# Substitutions in a minibinder against a bacterial HEPN domain-containing protein

The target is a bacterial HEPN domain-containing protein.

Target sequence: MNNFSKTVEEIILKDSHYKQAAYYFVLAALEYAQKKVEKYHHITGQELLEGIKEYALNEFGPTVYDVFKYWGINSSEDFGNIVFNMVDCGLMGKTEEDSLEDFKGGYDFKKVFVDEYKMKIEG

Starting binder sequence: PSEKEKKLIKETEGAIKKLAEMAAKYSKDFANEVLKQLKEFSKEAPKADELVAVIRKTRDKLVKVIEKYGKLHPKMAKQFLYLKRFIIVILAV

Predicted starting complex, target first:
Amino acid sequence: MNNFSKTVEEIILKDSHYKQAAYYFVLAALEYAQKKVEKYHHITGQELLEGIKEYALNEFGPTVYDVFKYWGINSSEDFGNIVFNMVDCGLMGKTEEDSLEDFKGGYDFKKVFVDEYKMKIEG
Amino acid sequence: PSEKEKKLIKETEGAIKKLAEMAAKYSKDFANEVLKQLKEFSKEAPKADELVAVIRKTRDKLVKVIEKYGKLHPKMAKQFLYLKRFIIVILAV
Repeated sequence: MNNFSKTVEEIILKDSHYKQAAYYFVLAALEYAQKKVEKYHHITGQELLEGIKEYALNEFGPTVYDVFKYWGINSSEDFGNIVFNMVDCGLMGKTEEDSLEDFKGGYDFKKVFVDEYKMKIEG
Repeated sequence: PSEKEKKLIKETEGAIKKLAEMAAKYSKDFANEVLKQLKEFSKEAPKADELVAVIRKTRDKLVKVIEKYGKLHPKMAKQFLYLKRFIIVILAV
């Protein structure tokens, strides 16, 4: 039995902003981002945000914006909240340089997942 | 239904409405079949003994509708795959 699901349920009892699937997604996106930048231990918040963008577009294409909205994710800061919720309960590690501030002022979701996606549609 | 169940019903209805909007880009018939499933869900869900079972049944029917219309638009197979992923992920219960 995977304790990850049980621990995420405990997180949601304390912070009900995000769906369980959002936590699974962020963990998968972290793994994707780590492979992309060839780091084994830790990546920056900015590197994670870029990995999330690419991974989400690969998985959900034109529906990313709506999937994220359903999950409670409306801005890059929400990814920071999810990450630190997992850090706080031991599911994820952080360094002293890691801060929720790293997730503020990331990319504009509508611009990236709606507007720019429409411009990039090649089939 | 409980307050938790009422919230889940509203979220489910919203997701199906969004699917109908996306379906309309391909055909009116596709959108109308999605809206039919929304109507059936909205009638059945408030009366259900097990809301999760109704959501799963509705999700399965929507997947079949998406697959039906995907066959009518074979050059758009990737877009229909994304629509299917959308409804599966959003209605995961």

All structures and binding effects described here are computed, and none is measured.

## 1. Mutant I90Q

I90Q puts a polar amide in binder helix 4, where I90 rests against target V67 and Y70. The predicted affinity shows a large decline from the starting design. No reliable bound structure emerges, so the new contacts are unknown. Glutamine probably pays a penalty for shedding water against this largely nonpolar patch.

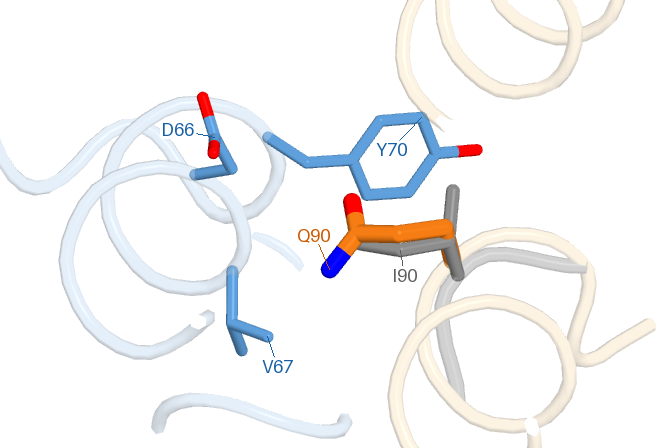
I90Q is overlaid on the starting pose near target D66, V67 and Y70, with the old side chain gray, the new one orange and target residues blue. These views use one predicted model apiece and draw its polar contacts as dashes; a bond that most other predictions lack is treated as absent in the text.

## 2. Mutant F86I

F86I replaces an aromatic ring in binder helix 4 that contacts target T63, D66 and V67. The expected effect is that binding gets much weaker. The binder cannot be placed with confidence. Isoleucine is also hydrophobic, which suggests that the ring's size or flat shape matters.

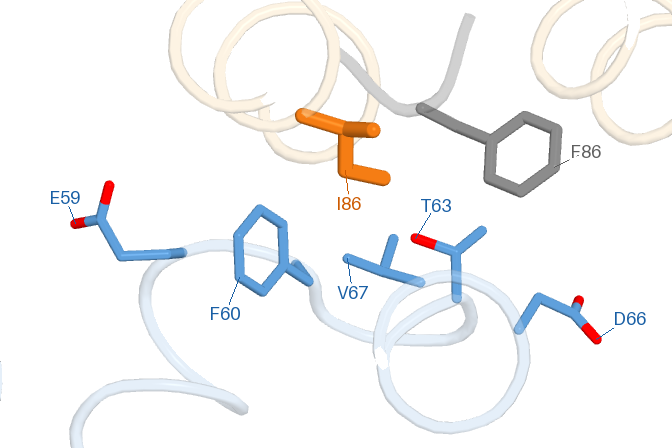
F86I is shown with target F60, T63, D66 and V67.

## 3. Mutant K18H

K18H alters binder helix 1, where K18 lies against target D66 and forms a salt bridge with it. Computation gives weaker binding to the target. H18 still touches D66, but a hydrogen bond replaces the salt bridge. Histidine is shorter and mostly neutral, so it is probably a poorer partner for the carboxylate.

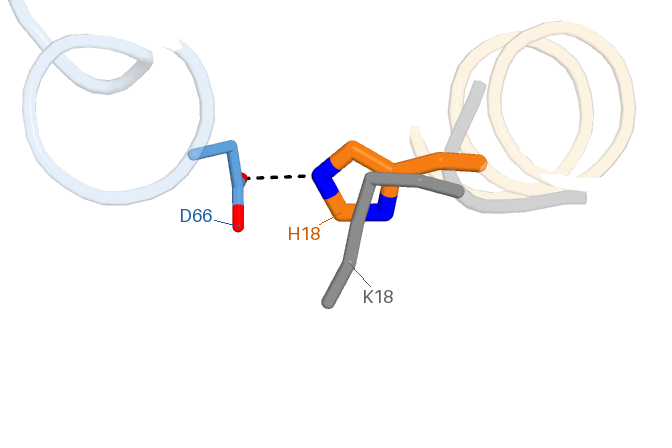
K18H is shown beside target D66.

## 4. Mutant F86N

F86N exchanges the binder ring that meets target T63, D66 and V67 for a small amide. With F86N in place, the binder is predicted to fall far short of the working design, which is still the starting sequence. Its bound position is uncertain. Asparagine likely offers too little nonpolar surface to cover this patch.

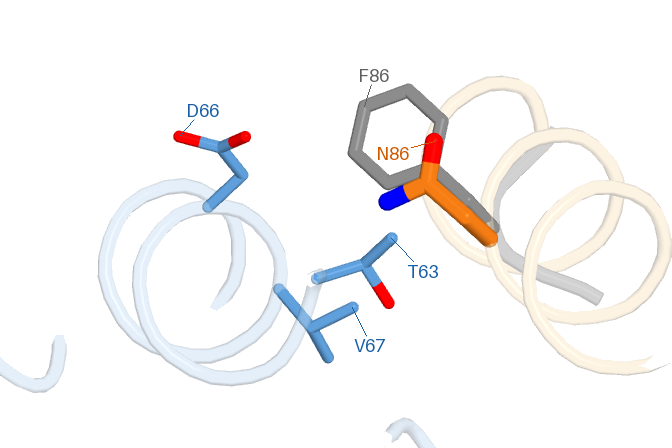
F86N is shown with target T63, D66 and V67.

## 5. Mutant Y82M

Y82M replaces a tyrosine in binder helix 4 that lies across target E59, F60, G61 and P62 and hydrogen-bonds to the backbone of target N58. The mutant is expected to lose much of its affinity. No dependable complex is obtained. Flexible methionine has neither ring nor hydroxyl, and plausibly fits poorly where the target helix turns into a loop.

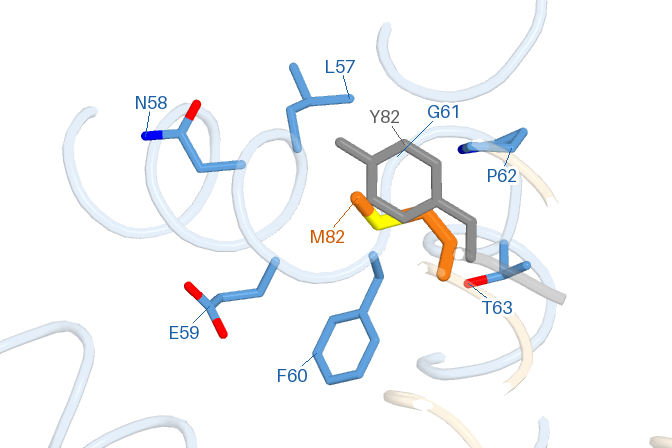
Y82M is shown along the target segment from L57 to T63.

## 6. Mutant K18R

K18R substitutes arginine for the binder lysine paired with target D66. Predicted affinity improves over the working design, and K18R is carried forward. R18 keeps both the packing and the salt bridge with D66, so the contacts alone do not explain the gain. Its longer reach and broad guanidinium group may engage the carboxylate more favorably.

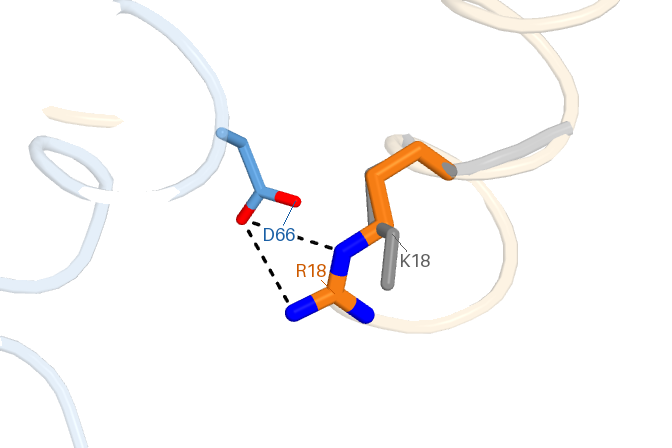
K18R is shown beside target D66.

## 7. Mutant R18M

R18M keeps a long side chain but removes the charge that pairs binder R18 with target D66. The modelled effect is much weaker binding. No trustworthy arrangement of the two proteins results. Taken with the histidine, lysine and arginine results, this suggests that position 18 needs positive charge and that length alone is insufficient.

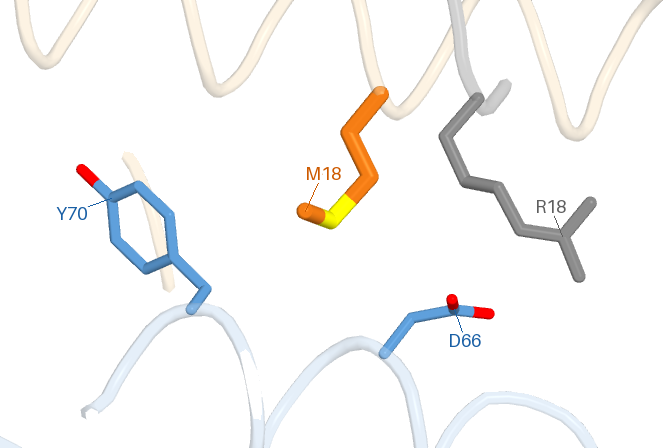
R18M is shown with target D66 and Y70.

## 8. Mutant Y82T

Y82T places a short, hydroxyl-bearing residue where binder Y82 spans target N58 to P62. Computed binding is far weaker than that of the working design. T82 reaches only target F60 and G61, and the hydrogen bond to N58 is gone. Elsewhere, binder E11 loses its salt bridge with target K19. As with methionine, the likely cause is the absence of a broad aromatic surface.

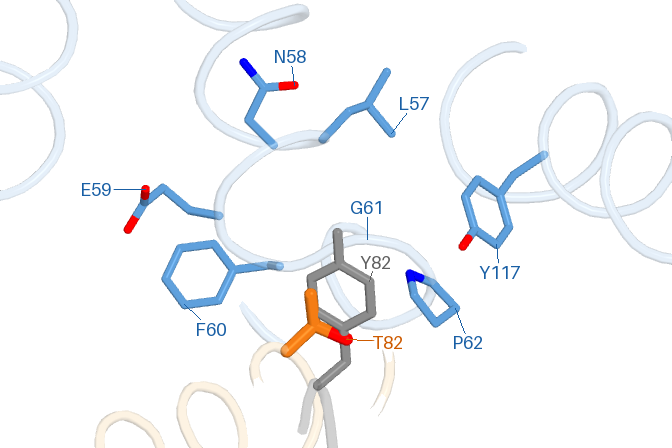
Y82T is shown with target L57 through P62 and Y117.

## 9. Mutant I90V

I90V trims one carbon from the binder side chain that meets target V67 and Y70. With I90V in place, the binder is predicted to outbind the working design, and the substitution is kept alongside K18R. V90 retains both partners, while target V67 gains contact with binder V89 and loses it with binder F86. Unlike glutamine, valine keeps the site nonpolar, and its smaller size may let helix 4 settle more comfortably.

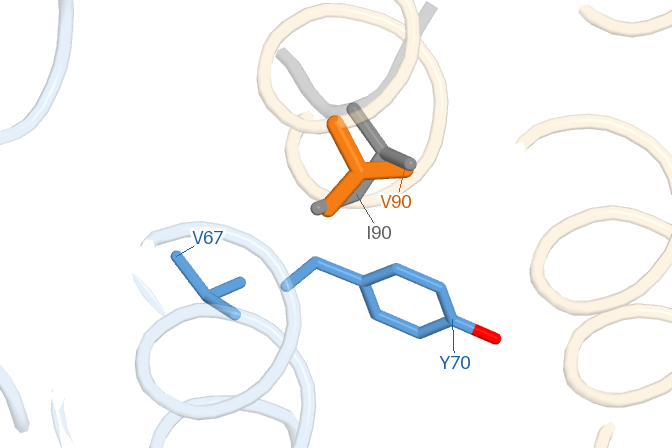
I90V is shown with target V67 and Y70.

## 10. Mutant F86R

F86R introduces a positive charge at binder F86, which now contacts target T63, D66 and Y70. The mutant is predicted to suffer a large loss of affinity. R86 touches target T63 and V67 and forms no salt bridge with nearby D66. Binder M22 gains contact with D66, and binder Y82 loses its hydrogen bond to target N58. Arginine apparently gives up the ring's packing without finding a partner for its charge.

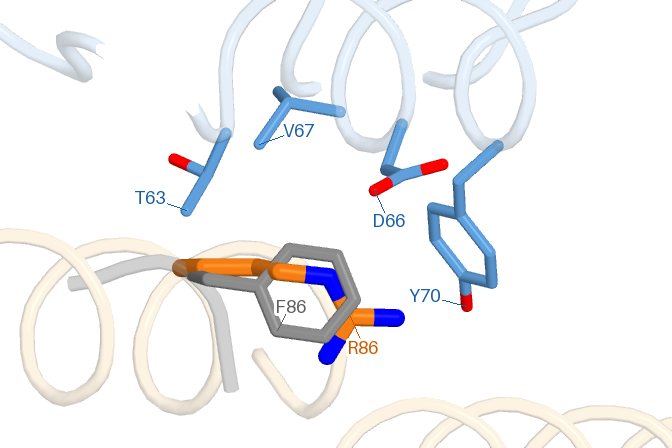
F86R is shown with target T63, D66, V67 and Y70.

## 11. Mutant F86H

F86H puts a smaller, more polar ring where binder F86 meets target T63, D66 and Y70. Predicted affinity declines steeply from the working design. The complex is too uncertain for contacts to be assigned. Together with isoleucine, asparagine and arginine, histidine points to a need for a ring that is both large and nonpolar.

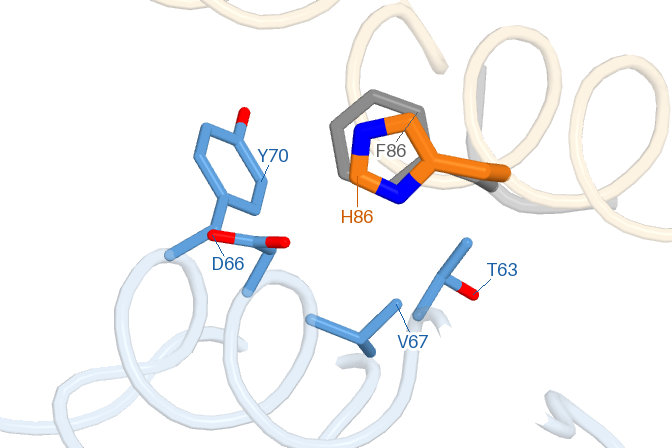
F86H is shown among target T63, D66, V67 and Y70.

## 12. Mutant G14E

G14E adds an acidic side chain in binder helix 1, where the G14 backbone hydrogen-bonds to target Y70. The expected effect is that binding gets neither appreciably stronger nor weaker, and G14 is retained. E14 preserves the hydrogen bond and also leans against Y70. A backbone interaction needs no particular side chain, which may explain the tolerance, but the added contact brings no evident benefit.

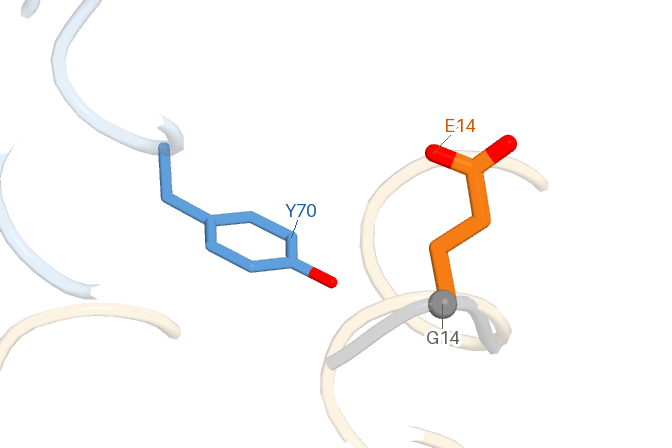
G14E is shown beside target Y70.

## 13. Mutant R85F

R85F replaces an arginine in binder helix 4 that hydrogen-bonds to the backbone of target E59 and lies against target F60. Computation gives much weaker binding. F85 only grazes E59, and binder V89 loses contact with target F60 and V67. Phenylalanine's side chain cannot donate the hydrogen bond, and its rigid bulk may also disturb the neighboring packing.

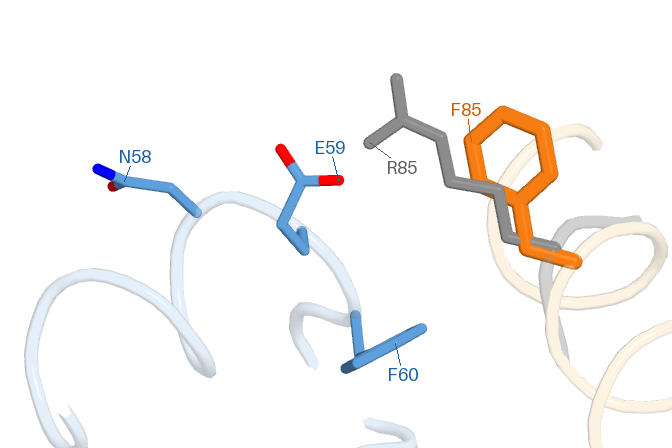
R85F is shown with target N58, E59 and F60.

## 14. Mutant V90D

V90D places a carboxylate where binder V90 sits against target V67 and Y70. With V90D in place, the binder is predicted to underperform the working design by a wide margin. No bound orientation is well supported. Aspartate is close to valine in size, so polarity is the probable problem, as it is for glutamine.

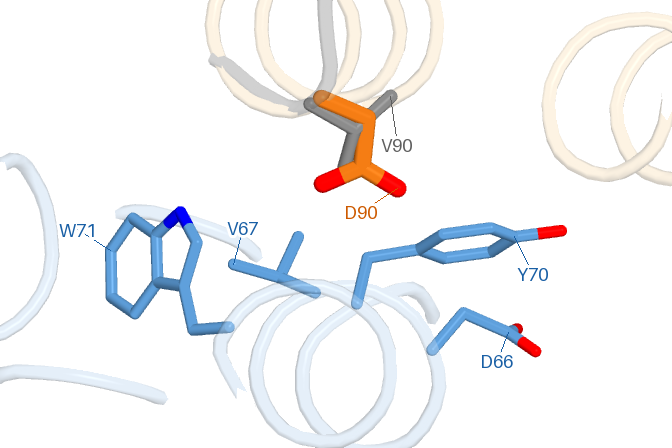
V90D is overlaid on the working design's pose near target D66, V67, Y70 and W71.

## 15. Mutant V89A

V89A shrinks a side chain in binder helix 4 that contacts target F60, V67 and W71. The mutant is expected to gain affinity, and V89A joins the working design. A89 gives up V67 but still touches F60 and W71, and its backbone now hydrogen-bonds to W71. Binder F86 regains target V67, while binder Y82 loses its hydrogen bond to target N58. The smaller residue may allow a closer approach to W71 that outweighs these losses.

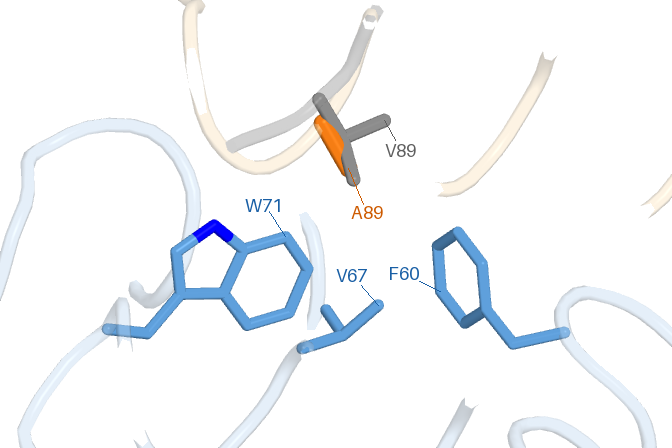
V89A is shown with target F60, V67 and W71.

## 16. Mutant M22L

M22L introduces a branched hydrophobic residue in binder helix 1, where M22 rests on target T63. Predicted affinity shows no clear departure from the working design, and M22 stays. L22 makes only marginal contact with T63, suggesting that this interaction contributes little.

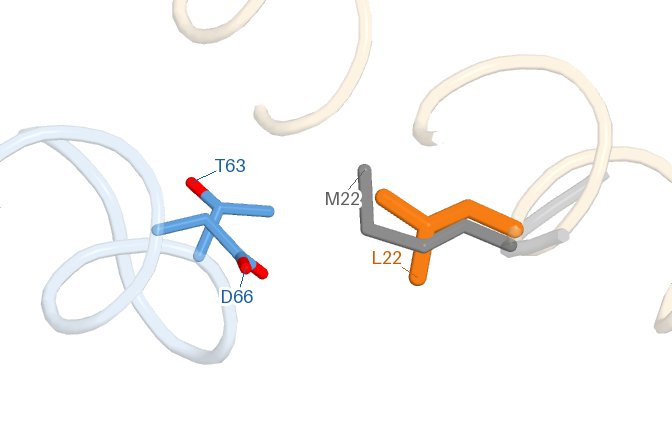
M22L is shown with target T63 and D66.

## Final design and what the predictions favor

The best design in the series is K18R/I90V/V89A. It has a confidently modelled interface and is predicted to bind far better than the starting design.

Final binder sequence: PSEKEKKLIKETEGAIKRLAEMAAKYSKDFANEVLKQLKEFSKEAPKADELVAVIRKTRDKLVKVIEKYGKLHPKMAKQFLYLKRFIIAVLAV

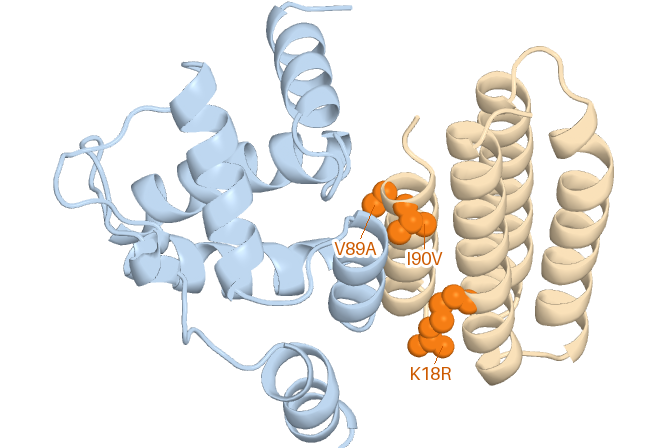
The final complex is shown with the target in pale blue, the binder in pale orange and the side chains changed by K18R/I90V/V89A as orange spheres.

The predictions favor an interface carried mainly by binder helix 4. Its large residues are best kept: Y82 over target E59 to P62, R85 at target F60 and the E59 backbone, and F86 across target T63, D66, V67 and Y70. Further along that helix, smaller nonpolar residues are preferred, with A89 against target F60 and W71, and V90 against target V67 and Y70.

On binder helix 1, the predictions favor a positive charge at position 18 opposite target D66, with arginine ahead of lysine. Binder positions 14 and 22 appear more tolerant, although each is tested with only one substitution. The binder changes to avoid, on this computed evidence, are replacing Y82 or F86, trading R85 for a bulky nonpolar ring, removing the charge at position 18, and placing a polar or charged residue at position 90.